The target was a TauD/TfdA family dioxygenase from Verminephrobacter aporrectodeae. The site addressed by the binder, a nanobody (VHH), spanned helices, strands and loops, and combined a nonpolar patch with several charged side chains.

Target sequence: MKMNLGNKIDIPVWQASEGISELRAAYRKHGLVMLRNIRSKLEFLNSLSEMGGVYHHPHAEASGLTHVQVVGSSSDHAHAADRNELGLTGMALTPHSDRSSMTLPPEFLAFWIESQSCIGGASTFVDGHRLIEEMSAHEPEAVQVLTRPKSVVFKSEEGLKESSVISLEGDEFLMRFRFDRMVYLSPDVAAVMPKFNALVRQLTMMINLTSGDGYLVNNHRWLHGRTHFAGARSAYRLLMKRPHLSPI

Starting nanobody sequence: QVQLVESGGGLVQPGGSLRLSCVASGFTFSDDTFEIMGWFRQAPGKEREGLSRIALNDGGSTSYSDSVKGRFTISRDNAKNTVYLQMNSLKPEDTAVYYCARSRFNLRTLEDVDYWGQGTQVTVSS

This is the structural model for those sequences.
């Protein structure tokens, strides 16, 4: 993975002591906000749930939170991907979007590190708007392929979604992406993946988080992931959908 | 550099019609997959509000605010690089300065707009 460490300073930071108006303003800039000084699970839930309605996940707690508790090691766990257990290890998670098999994936993904004692485990982000701008400038035919309806099948335990990697759904940008065995690509989409994945790697931002910190990301716009880590990490994820109060 | 120039405003009686035009330069409608054009208006003493938007991709969809749905129609002519707003059944409360707007990827709020036109006055009065 090619790292781009020079651009992380553009990302707004929000402190838990600030209010929802500040969080919305920060989010509006780029759809990615670094969260600081969140002291508890309840504070995380209450603060972030004001962004939108909780997006139901069958394995989440009643509150909507998903507990992500992983003990990673320095040993080689490369085989976890073959067992579809990568998220339960310290292995890297390549850039992806969450819930790509759903009719409408959640817009908001909030992540908070309750505690960690680990080495590595940086959060990774790829701006889908910048990705498409670069591809449109240099590979416009690839963009047409990536937007073709029903060109990709996204799988999950809940079913299959035929879609495209990129679209304007409801007149808004939507990226669905993962590059693993949970996806079936049409031949023309598969042919553009080397260039697409190379650009993803080139545009990957890495951001280190510590206990009490997290992020809020637009899951329709940004690909996200995590580098390998060794040690222990306890975190929470909250998925949310846009409220129905959008003017035109 | 992107520029948007509105025209077609003026004085009209209640119940009348007007057609606004917005000529764009600095980008080409027919090649844009993720560009979105919109119409907004601002009445004196009020916040600027969104009225309609059109995605510029082939077969791109349109959306309307509840206040104008059924009366206003957004459309485009790619050969002329122009977006239109056909306004029918005009009411005195439609009196405002009308703005053409451009965004990329989404157009949900005023803050999504990256380019504004200068505006054109529409006055609905007997």
């Amino acid at each position: 993975m090619k790292m781009n460490l020079g651009n992380k300073i553009d990302i707004p930071v929000w402190q838990a002591s600030e209010g929802i108006s500040e969080l919305r303003a920060a989010y509006r800039k780029h759809g990615l906000v670094m969260l600081r000084n969140i002291r508890s699970k309840l504070e995380f839930l209450n603060s972030l749930s004001e962004m939108g309605g909780v997006y139901h996940h069958p394995h989440a707690e009643a509150s909507g939170l998903t507990h992500v508790q992983v003990v990673g090691s320095s040993s080689d766990h490369a085989h976890a991907a073959d067992r579809n257990e990568l998220g339960l290890t310290g292995m890297a998670l390549t850039p992806h979007s969450d819930r790509s098999s759903m009719t409408l994936p959640p817009e908001f993904l909030a992540f908070w590190i309750e505690s960690q004692s680990c080495i590595g485990g940086a959060s990774t982000f790829v701006d889908g708007h910048r990705l498409i701008e670069e591809m449109s400038a240099h590979e416009p035919e690839a963009v047409q392929v990536l937007t073709r309806p029903k060109s990709v099948v996204f799988k999950s335990e809940e079913g299959l979604k035929e879609s495209s990697v990129i679209s304007l759904e409801g007149d808004e940008f939507l990226m669905r992406f993962r590059f693993d065995r949970m996806v079936y690509l049409s031949p023309d989409v598969a042919a553009v993946m080397p260039k697409f994945n190379a650009l993803v790697r080139q545009l990957t931002m890495m951001i280190n988080l510590t206990s009490g910190d997290g992020y809020l990301v637009n899951n329709h716009r940004w690909l996200h992931g995590r580098t390998h880590f060794a040690g222990a990490r306890s975190a929470y994820r909250l998925l949310m959908k846009r409220p129905h109060l959008s003017p035109i | 550099q992107v520029q948007l120039v509105e025209s077609g405003g003026g004085l009209v009686q209640p119940g009348g019609s007007l057609r606004l035009s917005c000529v764009a330069s600095g980008f080409t409608f027919s090649d844009d997959t993720f560009e979105i054009m919109g119409w907004f208006r601002q009445a004196p003493g009020k916040e600027r509000e969104g009225l309609s938007r059109i995605a510029l991709n082939d077969g791109g969809s349109t959306s309307y605010s509840d206040s104008v749905k059924g009366r206003f129609t957004i459309s485009r002519d790619n050969a002329k690089n122009t977006v239109y707003l056909q306004m029918n059944s005009l009411k005195p409360e439609d009196t405002a300065v009308y703005y053409c707007a451009r965004s990329r990827f989404n157009l949900r709020t005023l803050e999504d707009v990256d380019y504004w036109g200068q505006g054109t006055q529409v006055t609905v009065s007997s």

Residues were numbered sequentially along each chain, not by an antibody scheme. On the target, I132, I166, L168 and F173 made up most of the nonpolar patch, while the charged residues included E107, D171, E172 and R242. All structures and effects described here were computed predictions, and real binding may differ. Each round compared one replacement in the binder with the current lead, initially the starting nanobody.

Round 1 tested S61Q in CDR2, where the serine hydrogen-bonded to target D171. With S61Q, the predicted association with the target seemed to hold, and the current lead was kept. The glutamine rested against target G170 and no longer made the hydrogen bond, which suggested that the bond was either dispensable or offset by the new packing.

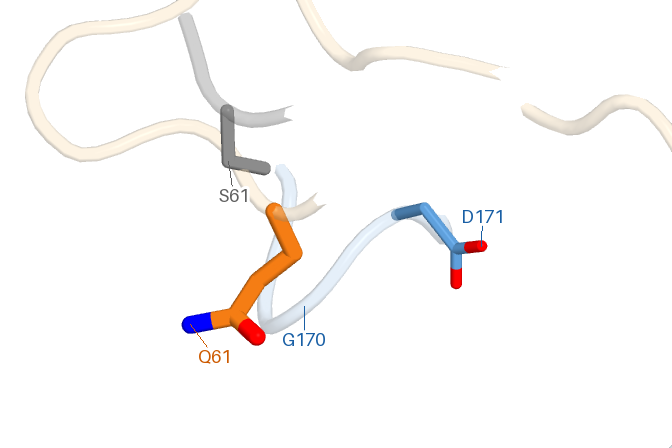
S61Q is shown with target G170 and D171, with the old side chain in gray, the new one in orange and target residues in blue. Dashes in these pictures mark polar contacts in a single prediction; the text follows the consensus of the predictions, so the two can differ.

Round 2 introduced F105Q in CDR3. The phenylalanine lay against target H129, I132, E133 and F173, and its backbone hydrogen-bonded to that of F173. The replacement was evaluated for its effect on binding, and the prediction was strongly unfavorable. No reliable binding pose emerged. A flexible, polar glutamine probably could not cover this largely nonpolar surface as the ring had.

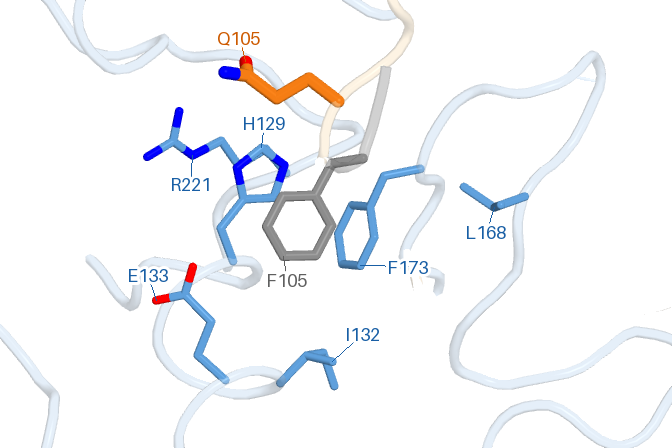
F105Q is laid onto the earlier design's pose, among target H129, I132, E133, L168, F173 and R221.

Round 3 made the replacement L107V at a CDR3 leucine that only grazed target I248. The L107V variant was predicted to bind far worse and could not be placed on the target with confidence. So slight a contact did not explain so large a loss, although a β-branched valine might have altered the shape of the loop.

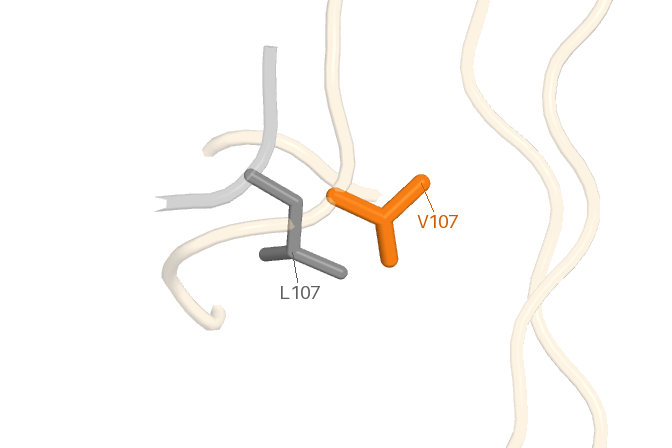
L107V is shown with no target residue near enough to be drawn.

Round 4 examined R108Y in CDR3. The arginine formed salt bridges with target E107 and E172 and lay against E172 and R242, close to the like charge of the latter. With R108Y, the modelled association deteriorated sharply, leaving no dependable pose. The likely cause was the loss of a positive charge that paired with both glutamates.

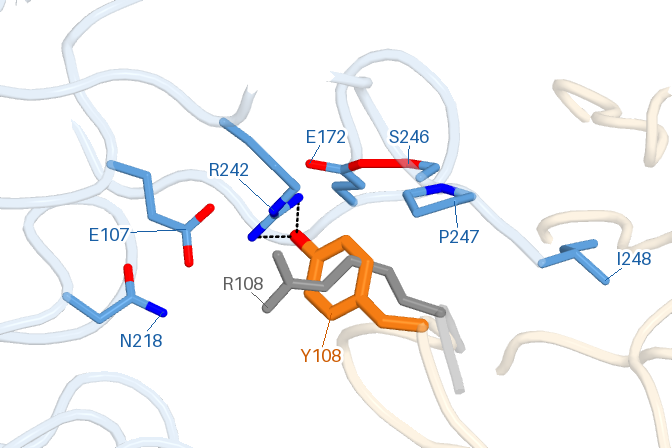
R108Y is shown with target residues including E107, E172 and R242.

Round 5 placed glutamine at the same position, between target E107, E172 and R242. When R108Q was evaluated for binding, the computed verdict was strongly unfavorable, and the pose was again uncertain. Glutamine is smaller than tyrosine and can donate hydrogen bonds, so the result pointed to missing charge or reach more than to crowding.

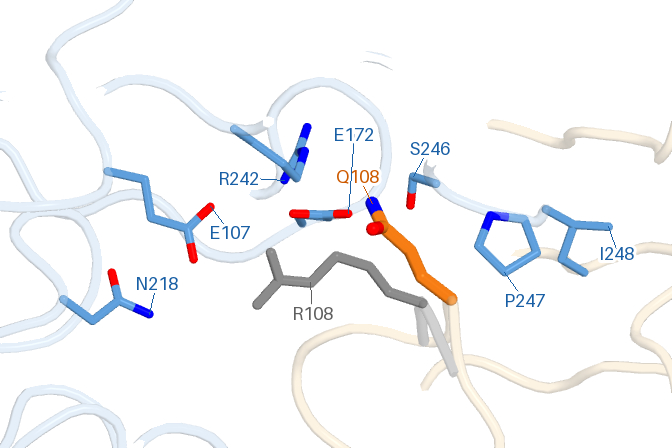
R108Q is laid onto the earlier design's pose, near target residues including E107, E172 and R242.

Round 6 tested F105T, replacing the CDR3 ring that sat on target H129, I132, E133 and F173. For this variant, the interface was expected to be far weaker, and no trustworthy arrangement of the complex was found. Together with F105Q, this suggested that the position needed a large nonpolar surface, which neither polar side chain supplied.

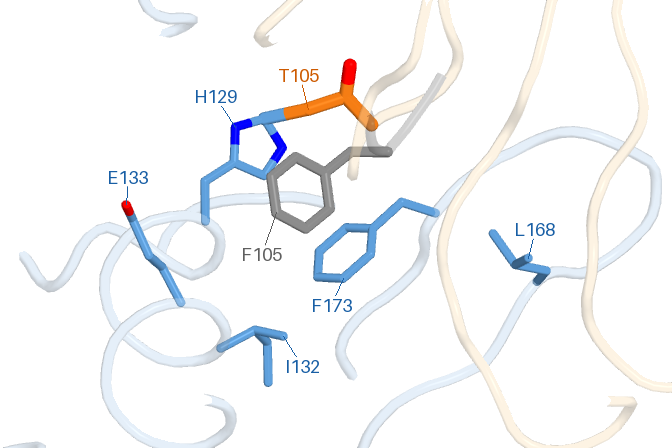
F105T is shown with target H129, I132, E133, L168 and F173.

Round 7 turned to CDR1 with F34W. The phenylalanine nestled among target I132, T147, I166, L168 and F173. With F34W, the predicted association deteriorated greatly, and the binder had no well-defined position. Because tryptophan is also aromatic, the loss probably reflected a ring system too large for this hollow.

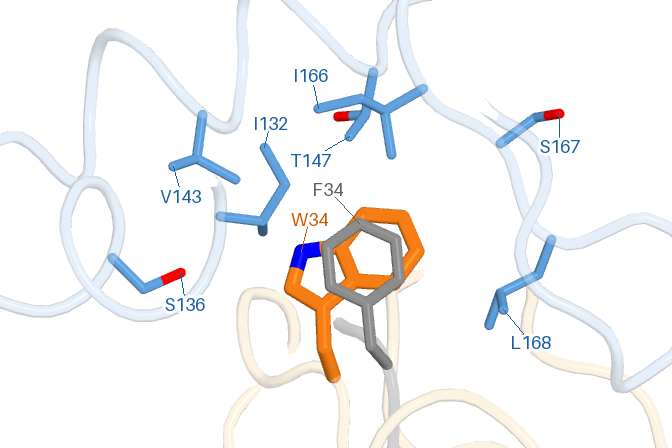
F34W is shown with target residues including I132, T147, I166 and L168.

Round 8 introduced N106T in CDR3, where the asparagine leaned on target E172. The predicted effect on binding was neutral, and the replacement was not carried forward. The threonine hydrogen-bonded to E172, but such a bond may do little more than repay the cost of displacing water from both partners.

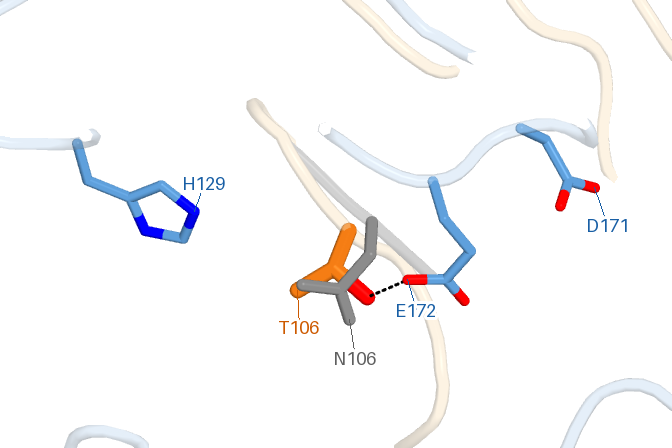
N106T is shown with target H129, D171 and E172.

Round 9 tested T33I in CDR1, where the threonine made only glancing contact with target L168. The T33I variant was predicted to bind better and became the current lead. The isoleucine packed against target T147, and binder framework residue S63 gained contact with target P247. The larger, nonpolar side chain plausibly extended the hydrophobic contact made by its neighbor F34.

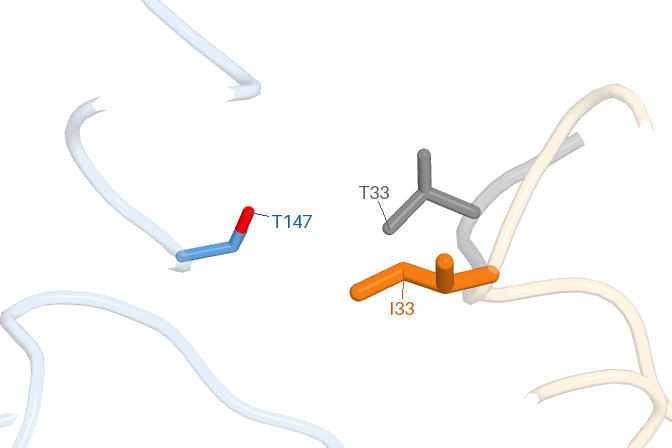
T33I is shown with target T147.

Round 10 repeated R108Y, now alongside T33I. In the current lead, the arginine still formed salt bridges with target E107 and E172 and lay against R242. With R108Y, the modelled association deteriorated, and the arginine was retained. The tyrosine packed against E172 and hydrogen-bonded to E172 and R242, while binder S63 lost its contact with target P247. Neutral hydrogen bonds apparently could not stand in for the salt bridges, even with the like charge beside R242 removed.

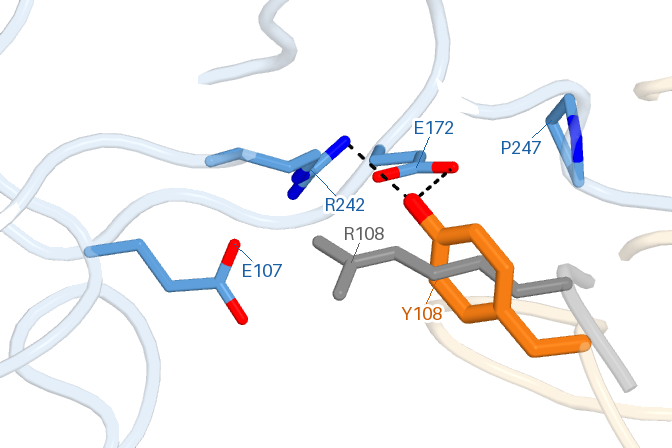
R108Y is shown with target E107, E172, R242 and P247.

Round 11 examined F34P. In the current lead, this phenylalanine contacted target I132, T147, I166 and F173. The replacement was assessed for binding, and the prediction was unfavorable. The proline packed only against target L168, although binder D32 gained packing and a hydrogen bond with target Q144, and binder I33 reached target V143. Proline probably underfilled the hollow that tryptophan had seemed to overfill, and it may also have reshaped CDR1.

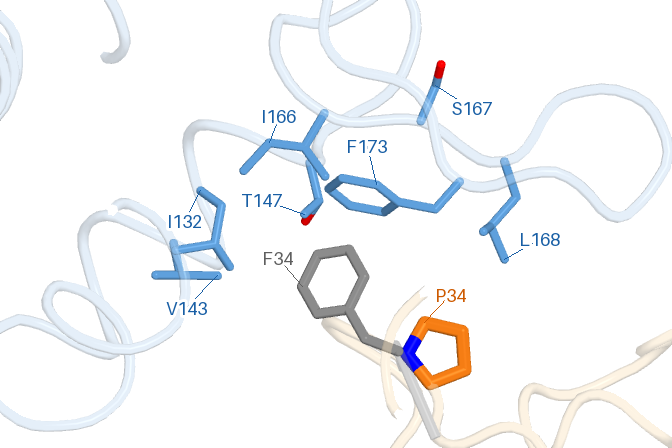
F34P is shown with target residues including I132, T147, I166, L168 and F173.

Round 12 introduced R108W at the arginine that paired with target E107 and E172. The R108W variant was expected to bind worse and was set aside. The tryptophan hydrogen-bonded to E172 and lay against target E172, L245, S246 and P247. Binder N57 and the S61 backbone gained hydrogen bonds to target D171, while binder R53 lost its salt bridge to that residue. As with tyrosine and glutamine, the missing charge was the likely problem, and broader packing did not make up for it.

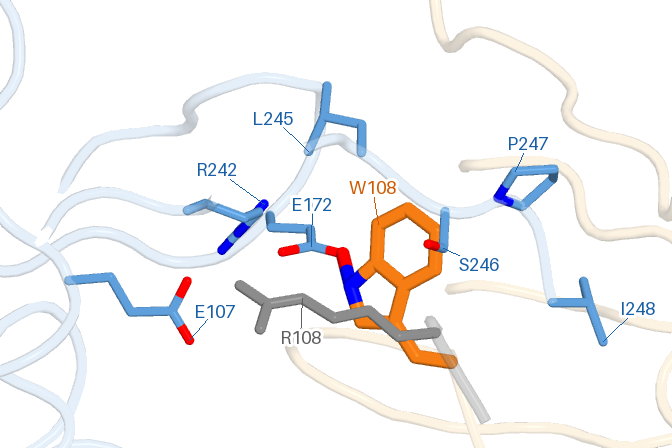
R108W is shown with target E107, E172, R242 and L245 through I248.

Round 13 tested R104Y in CDR3, where the arginine hydrogen-bonded to target S136. With R104Y, the predicted association deteriorated severely, and no credible pose remained. The hydrogen bond alone hardly accounted for a change of this size. The rigid ring may have fitted poorly against the helix or disturbed CDR3 next to F105.

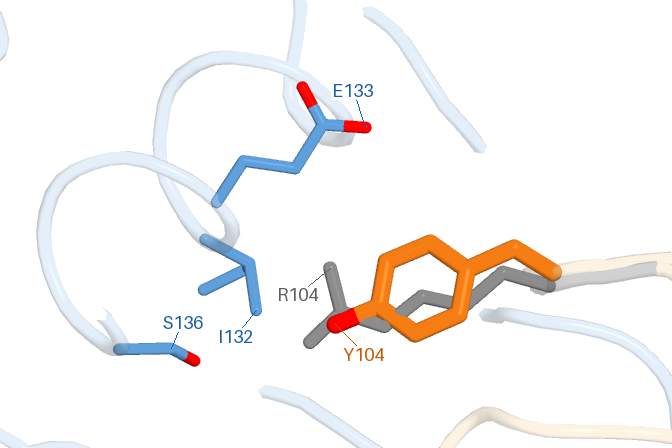
R104Y is shown with target I132, E133 and S136.

Round 14 made the replacement N106L. In the current lead, the asparagine only brushed target H129 and D171. N106L was evaluated for its effect on binding, and the prediction was favorable, so T33I/N106L became the current lead. The leucine packed against target H129 and E172, probably filling space that the polar asparagine and shorter threonine had used less well. Binder R53 gained a hydrogen bond to the backbone of target G170 and lost its salt bridge with D171, which now hydrogen-bonded to binder N57 and the S61 backbone. The same changes at D171 had accompanied R108W, so they did not by themselves ensure a gain.

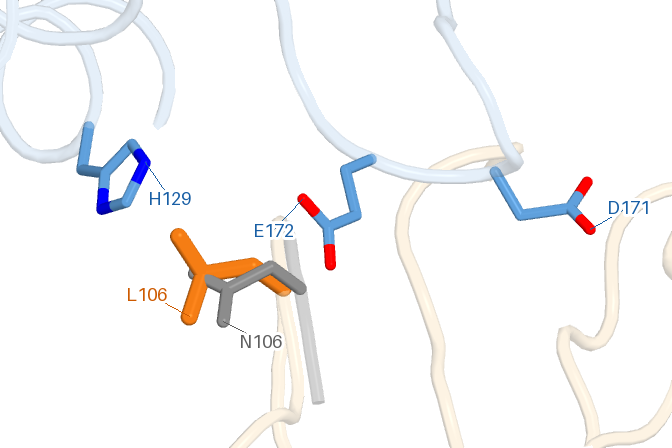
N106L is shown with target H129, D171 and E172.

Round 15 examined E35A at a CDR1 glutamate that had no persistent contact with the target. The E35A variant was predicted to bind about as well as the current lead and was not adopted. The alanine likewise made no lasting contact. Elsewhere, the salt bridge from binder R53 to target E172 disappeared, as did the packing of binder L106 on target H129 and of binder R108 on target E172. The contacts did not explain why these losses had so little effect.

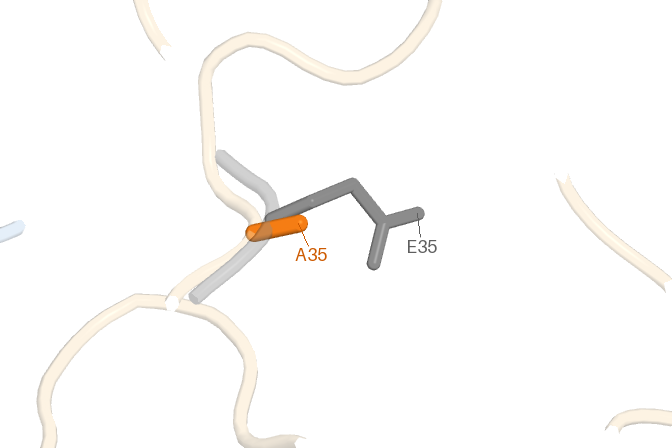
E35A is shown with no target residue within drawing range.

The best design overall was T33I/N106L. It was predicted to bind far better than the starting nanobody, and its interface was modelled with confidence.

Final nanobody sequence: QVQLVESGGGLVQPGGSLRLSCVASGFTFSDDIFEIMGWFRQAPGKEREGLSRIALNDGGSTSYSDSVKGRFTISRDNAKNTVYLQMNSLKPEDTAVYYCARSRFLLRTLEDVDYWGQGTQVTVSS

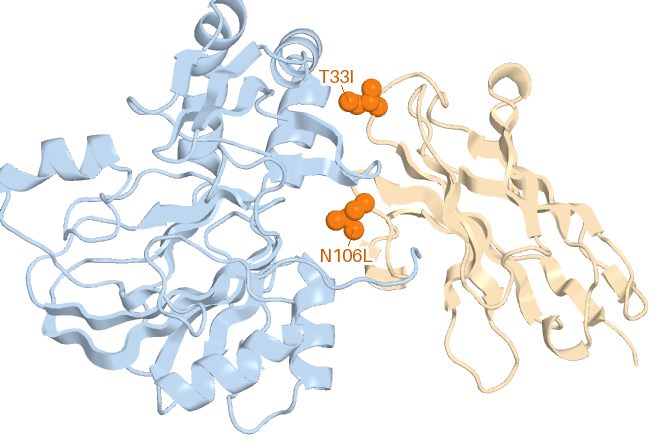
The final complex is shown with the target in pale blue, the binder in pale orange and the T33I/N106L side chains as orange spheres.

Taken together, the predictions favored an interface carried by binder F34, F105 and R108. Phenylalanine suited the target's nonpolar patch around I132 and F173 at both 34 and 105, and arginine at 108 supplied a long, positively charged side chain for target E107 and E172. Beside these anchors, the predictions preferred sizeable aliphatic residues, with isoleucine at 33 against target T147 and L168, and leucine at 106 against target H129 and E172. They also favored keeping binder R104 and L107, although each was tested with only one replacement and the reasons remained unclear. Binder positions 35 and 61 tolerated the replacements tried. The changes to avoid, by these predictions, were a larger ring or a proline at 34, smaller polar side chains at 105, and uncharged residues at 108, even those offering new hydrogen bonds or wider packing.